The starting design was an 89-residue minibinder against a STAS/SEC14 domain-containing protein from Hymenobacteraceae.

Target sequence: MGYLTEENIKTGARAYTQALAEAGYKCVLNDTRLIIGSWDHSIDWVVNEWAPSAAKAGLKRFAMLANPESLGESSASTFLSEVKAFEARSFDNLDTARKWLAEAYTR

Starting design: QYVRRRRVRLDIEDDDGRVVSVEAEIITIGGGGRAFKILRARVRARDKNGREISVLFFVPLLSDDDDDDDEAIELLRELIREFLRSLRQ

This is the structural model for those sequences.
């Protein structure tokens, strides 16, 4: 739980959206393997407020790198099951995440 | 709490000695000597088939030292290096 407050998550998520708008990129690699705290308290906001704004900014594919041993995996799994605004998947290694993101450039 | 943004240039050397230069940003949300950091980088590279791929990297990180970005920078460098290596496979 440490420093994963609702306010910190919102500040971070807004930075994600700003970066997407500035770059014009459609693929994100979000490496959460070092996050050990639950963020269940923010899932509703992230799914219902942040995700639509990120999709409007151009996000198409959102890959999460997750460590199955991490305590945050449960929050990530819930987020991934609820998000509808873009394609989102979890991966346990970079190579499979990269291959999935690369498919956006063959469509 | 406060928000600090730091831009850095990372040179990533792969196993073949090739160097890719990436602009990165570290966003620190901190107070009291501890911080939530978000590392971000825009990476544009070609895979082995010549396809250009553009990925925005985000690495959230909990830190015990809001003033020291060295660990964060090295984590981001290693992630991008691994990604670039994977593009050749």
């Amino acid at each position: 739980m440490g420093y994963l407050t609702e306010e910190n998550i919102k500040t971070g998520a807004r930075a994600y959206t700003q970066a997407l708008a500035e770059a014009g990129y459609k693929c994100v690699l979000n490496d959460t393997r070092l996050i050990i705290g639950s963020w269940d308290h923010s899932i509703d906001w992230v799914v219902n407020e942040w995700a639509p704004s990120a999709a409007k900014a151009g996000l198409k594919r959102f890959a999460m790198l997750a460590n199955p041993e991490s305590l945050g995996e449960s929050s990530a799994s819930t987020f991934l099951s609820e998000v509808k605004a873009f394609e989102a998947r979890s991966f346990d290694n970079l190579d499979t995440a990269r291959k999935w993101l690369a498919e956006a450039y063959t469509r | 709490q406060y928000v600090r943004r730091r831009r850095v240039r990372l040179d990533i050397e792969d196993d073949d000695g090739r160097v890719v230069s990436v602009e990165a940003e570290i966003i620190t949300i901190g107070g009291g000597g501890r911080a939530f950091k978000i590392l971000r980088a825009r990476v544009r590279a070609r895979d082995k088939n010549g396809r250009e791929i553009s990925v925005l990297f985000f690495v959230p990180l909990l830190s015990d030292d809001d003033d020291d970005d060295d660990e964060a920078i090295e984590l981001l460098r290693e992630l991008i290096r691994e990604f670039l290596r994977s593009l050749r496979q």

The binder's fourth strand paired with a target strand, with L56 and F58 making backbone hydrogen bonds to target C27, L29 and D31. Its third strand lay across the target helix bearing N8, G12 and A19, while its own helix rested against target L94 and R98. All structures and binding effects described here are computational predictions, not measurements.

## Candidate 1

E to D at position 82, in the binder's helix, was predicted to be harmless. The glutamate had rested against target L94, which the shorter aspartate only grazed, suggesting that this contact contributed little. The starting design remained the parent.

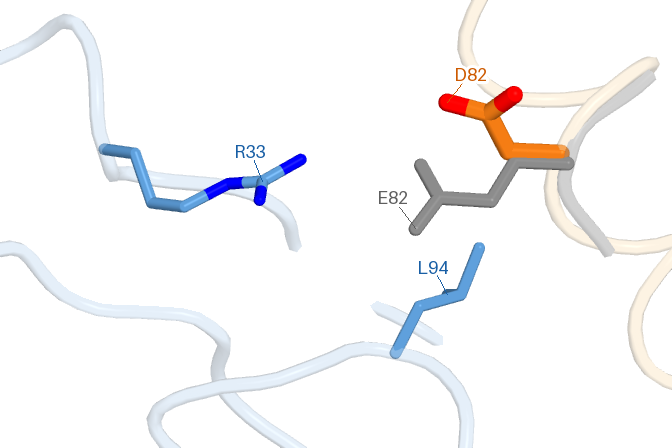
E to D at position 82 near target R33 and L94, with the old side chain gray, the new one orange and target residues blue. These views use one predicted model apiece and draw its polar contacts as dashes; the description keeps to bonds found in a majority of the models.

## Candidate 2

With V to L at position 59, in the fourth strand, predicted binding was stronger. Both side chains lay against target D31. The longer leucine may have filled the space more fully, though the contacts did not show why it helped. This candidate became the parent.

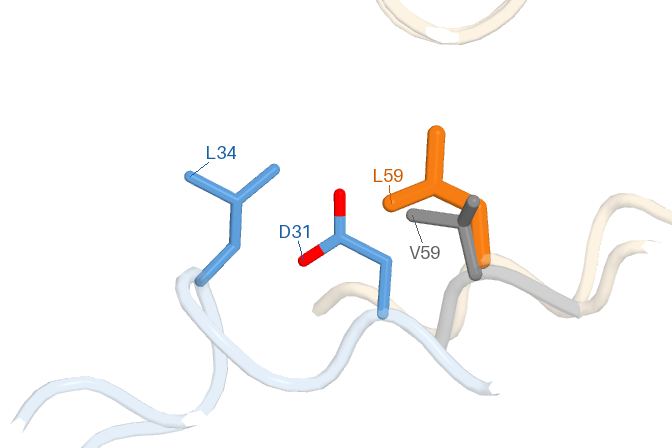
V to L at position 59, with target D31 and L34.

## Candidate 3

F to L at position 36, in the third strand, increased predicted affinity. Leucine kept the phenylalanine's contacts with target L4 and N8, and its smaller, flexible side chain may have fitted them better. Elsewhere, binder Q1 gained contact with target E7 and a hydrogen bond to T11, while binder L62 left target Y3. The change was carried forward.

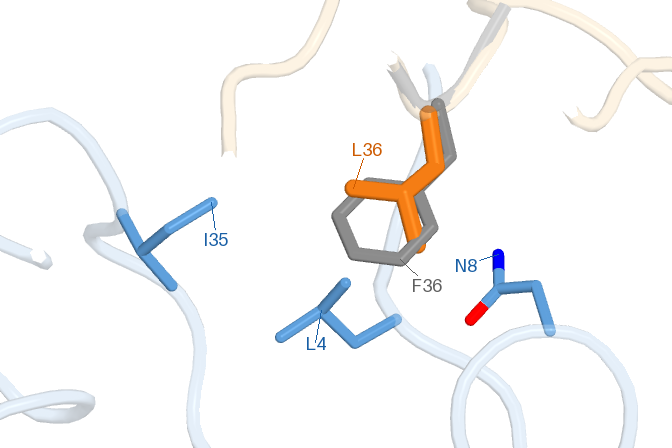
F to L at position 36, with target L4, N8 and I35.

## Candidate 4

Q to S at position 1, the binder's N-terminus, was predicted to be harmful. Glutamine had lain against target E7 and hydrogen-bonded to T11. Serine formed a hydrogen bond to E7 but lost T11, probably being too short to span both. The parent was retained.

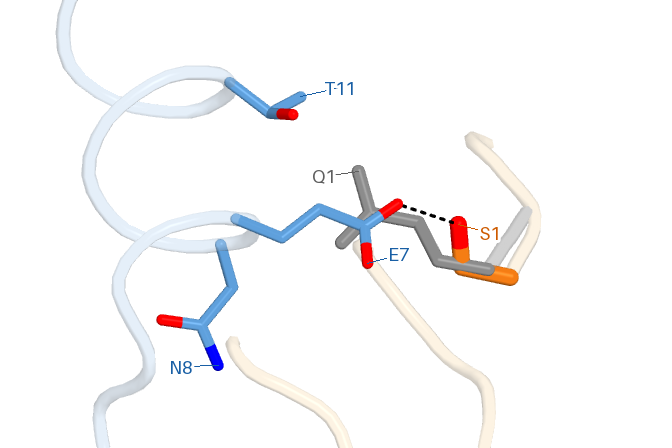
Q to S at position 1, with target E7, N8 and T11.

## Candidate 5

Predicted binding was essentially unchanged by G to N at position 33, in a binder loop. Glycine had only brushed target M1, and asparagine found no lasting partner, consistent with a peripheral position. The change was not kept.

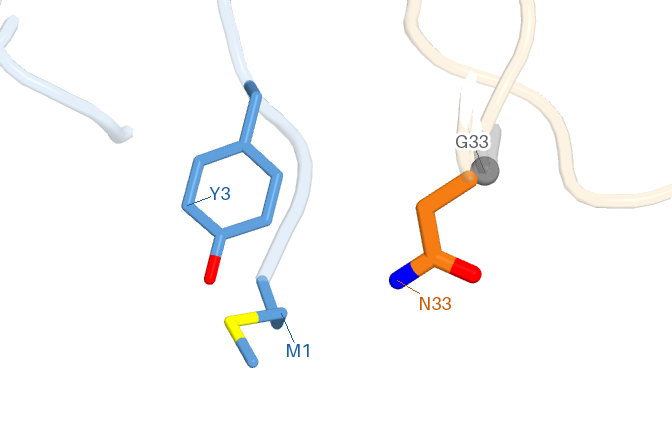
G to N at position 33, with target M1 and Y3.

## Candidate 6

R to T at position 34, in the third strand, was predicted to be harmless. Arginine had touched target M1 and G2, whereas threonine reached only G2. New contacts from binder L62 to target Y3, L4 and I35 may have offset the loss. The parent stayed the same.

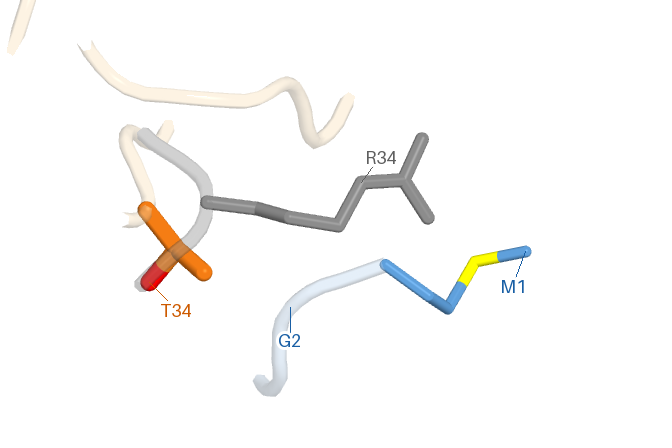
R to T at position 34, with target M1 and G2.

## Candidate 7

E to K at position 52, in the fourth strand, sharply decreased predicted affinity, and the change was dropped. Neither residue did more than graze target Y105, so direct contacts did not explain the result. Binder R51 lost its packing against target A102, and binder R44 engaged target Y25. The charge reversal may have disturbed this arginine-rich part of the binder.

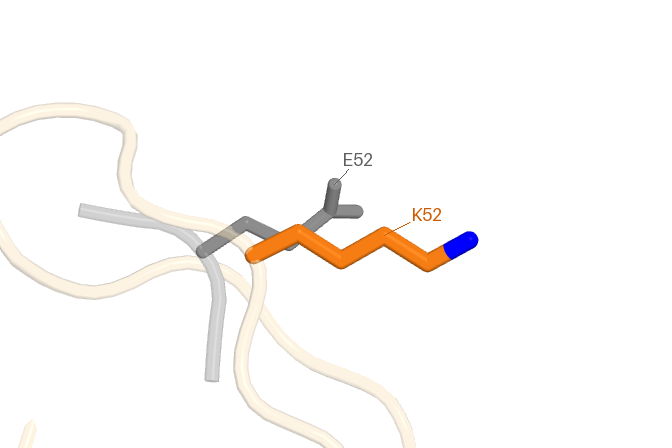
E to K at position 52, with no target residue near enough to be drawn.

## Candidate 8

R to N at position 44, in the third strand, made little difference to predicted binding. Both residues were only marginally in contact with target Y25, so the arginine apparently offered the interface little. The parent was kept.

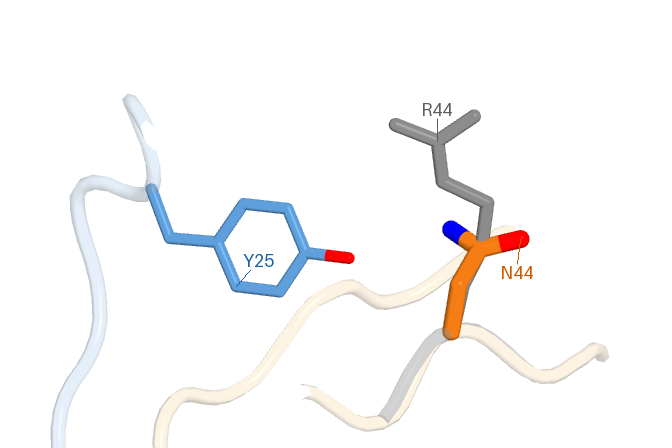
R to N at position 44, with target Y25.

## Candidate 9

The candidate with L to Y at position 56, in the fourth strand, was predicted to bind far worse. Leucine had nestled among target A19, L20 and V28, between helix and strand. Tyrosine preserved the backbone pairing and the A19 contact but traded L20 and V28 for A23 and Y25, as though its ring could not fit the hydrophobic recess. Leucine was retained.

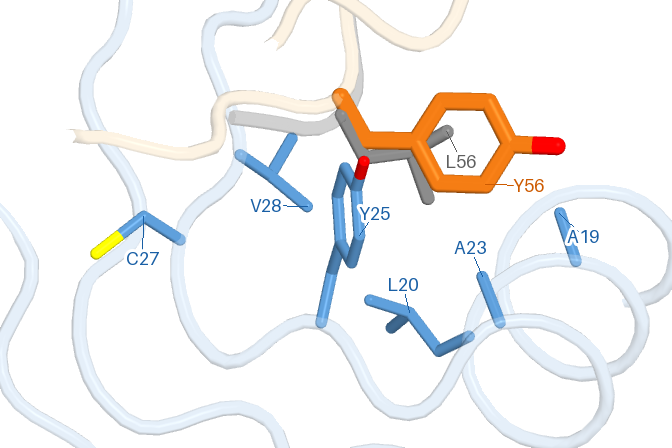
L to Y at position 56, with target A19, L20, A23, Y25, C27 and V28.

## Candidate 10

L to F at position 56 also made predicted binding much weaker. Phenylalanine kept the backbone pairing and target A19 and V28, but it too lost L20 and leaned on Y25. Since it lacks tyrosine's hydroxyl, the bulk and shape of the ring were the likelier problem in both candidates. The parent was unchanged.

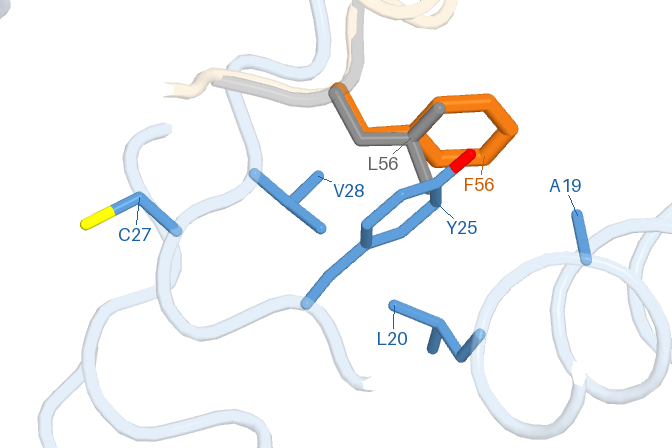
L to F at position 56, with target A19, L20, Y25, C27 and V28.

## Candidate 11

Predicted affinity decreased with F to R at position 58, in the fourth strand. Phenylalanine had covered target Y16, A19, V28 and N30. Arginine kept the backbone pairing and Y16 and hydrogen-bonded to N30, but gave up A19 and V28. The salt bridge from binder R40 to target E22 also disappeared. A charged side chain probably suited this largely nonpolar patch poorly, and it was not adopted.

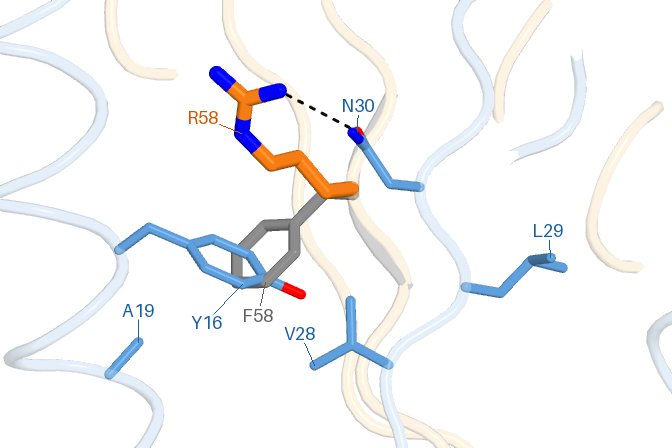
F to R at position 58, with target Y16, A19, V28, L29 and N30.

## Candidate 12

With V to F at position 55, in the fourth strand, the design was predicted to bind worse. Valine had sat against target L29 and L101. Phenylalanine left L29 and spread across C27, R98, L101, A102 and Y105, while binder R51 lost packing against target A102 and T106. The ring may have crowded the site despite touching more of it. Valine stayed.

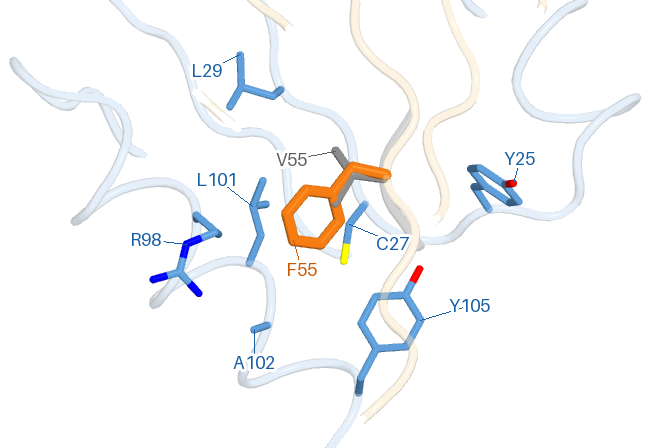
V to F at position 55, with target C27, L29, R98, L101, A102 and Y105.

## Candidate 13

L to N at position 62, in the fourth strand, was predicted to be helpful. Leucine had only skimmed target G2, L4 and I35. Asparagine settled against Y3, I35 and I36 and hydrogen-bonded to the I36 backbone, although binder P60 lost contact with target T32 and I35. An amide can satisfy exposed loop backbone as leucine cannot, which plausibly explained the gain. This candidate became the parent.

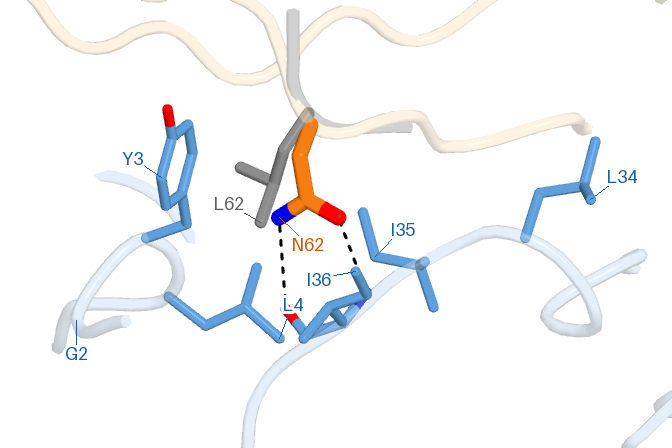
L to N at position 62, with target G2, Y3, L4, L34, I35 and I36.

## Candidate 14

Predicted binding was much weaker after L to S at position 36, in the third strand. Serine scarcely reached target L4 and N8, which leucine had covered, and the salt bridge from binder R40 to target E22 was lost. Together with the earlier phenylalanine, this suggested a site suited to a medium-sized hydrophobic side chain. Leucine was kept.

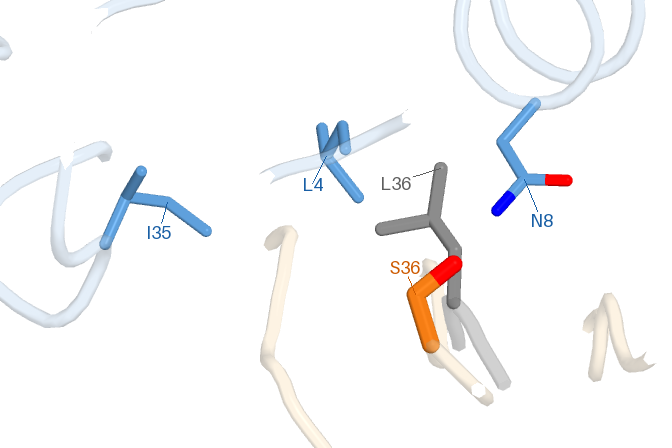
L to S at position 36, with target L4, N8 and I35.

## Candidate 15

S to P at position 54, in the fourth strand, left predicted affinity about level. Proline kept serine's contact with target Y25 and its backbone hydrogen bond to Y105, and also rested against Y105. Binder R51 lost its hold on target A102, perhaps cancelling any benefit. The parent was not replaced.

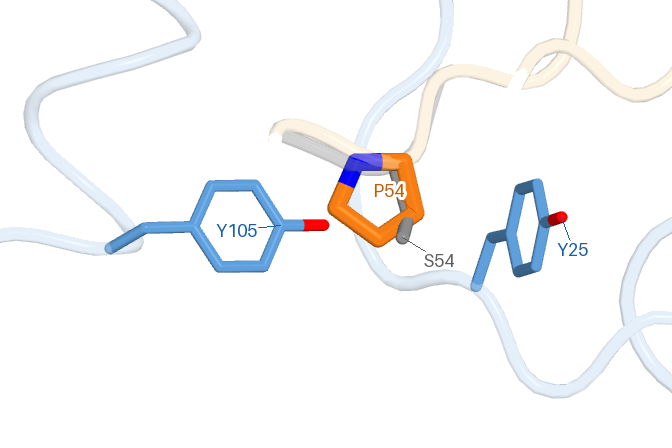
S to P at position 54, with target Y25 and Y105.

## Candidate 16

F to Y at position 83, in the binder's helix, was predicted to be harmless. Both rings lay against target L94 and R98, so there was apparently room for the hydroxyl. Binder S86 gained a hydrogen bond to target D95, with no clear benefit. The change was not kept.

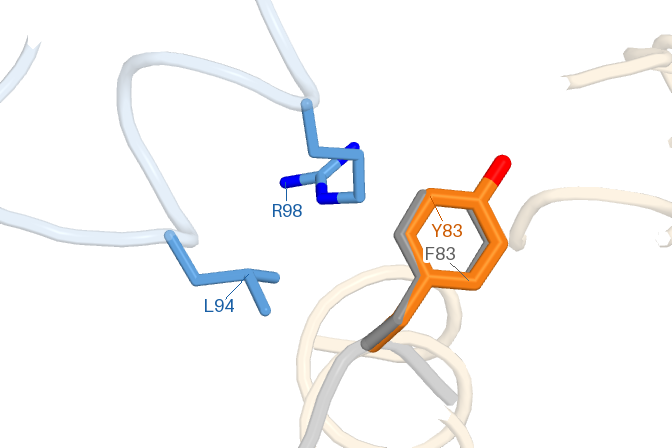
F to Y at position 83, with target L94 and R98.

## Final design and target preferences

The best design was candidate 13, which combined V to L at position 59, F to L at position 36 and L to N at position 62. It was predicted to bind far better than the starting design, with a confidently modelled interface.

Final design: QYVRRRRVRLDIEDDDGRVVSVEAEIITIGGGGRALKILRARVRARDKNGREISVLFFLPLNSDDDDDDDEAIELLRELIREFLRSLRQ

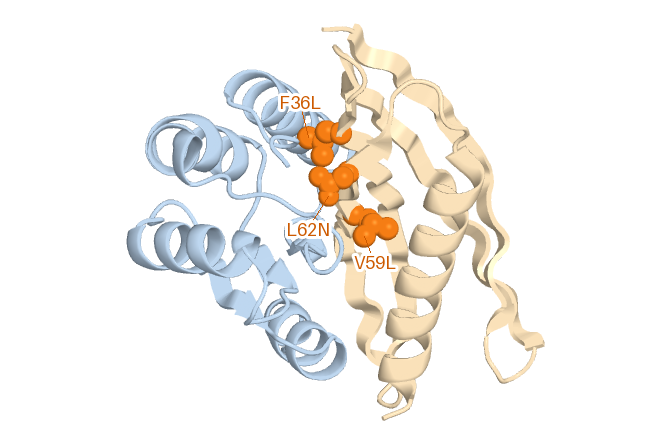
The final complex, with the target pale blue, the binder pale orange and side chains differing from the start as orange spheres.

The predictions favored a binder strand paired with target C27 to D31 and carrying closely fitted hydrophobic side chains: compact V55 against target L29 and L101, L56 among target A19, L20 and V28, aromatic F58 over target Y16, and L59 beside target D31. Around this core, they favored leucine at binder position 36 against target L4 and N8, and amides able to hydrogen-bond, with binder Q1 reaching target T11 and binder N62 reaching the backbone of target I36.

Binder positions 33, 34, 44, 54, 82 and 83 tolerated the changes tried. The predictions disfavored aromatic rings at binder positions 55 and 56, arginine at 58, serine at 1 or 36, and lysine in place of glutamate at 52, even though that position made almost no contact with the target.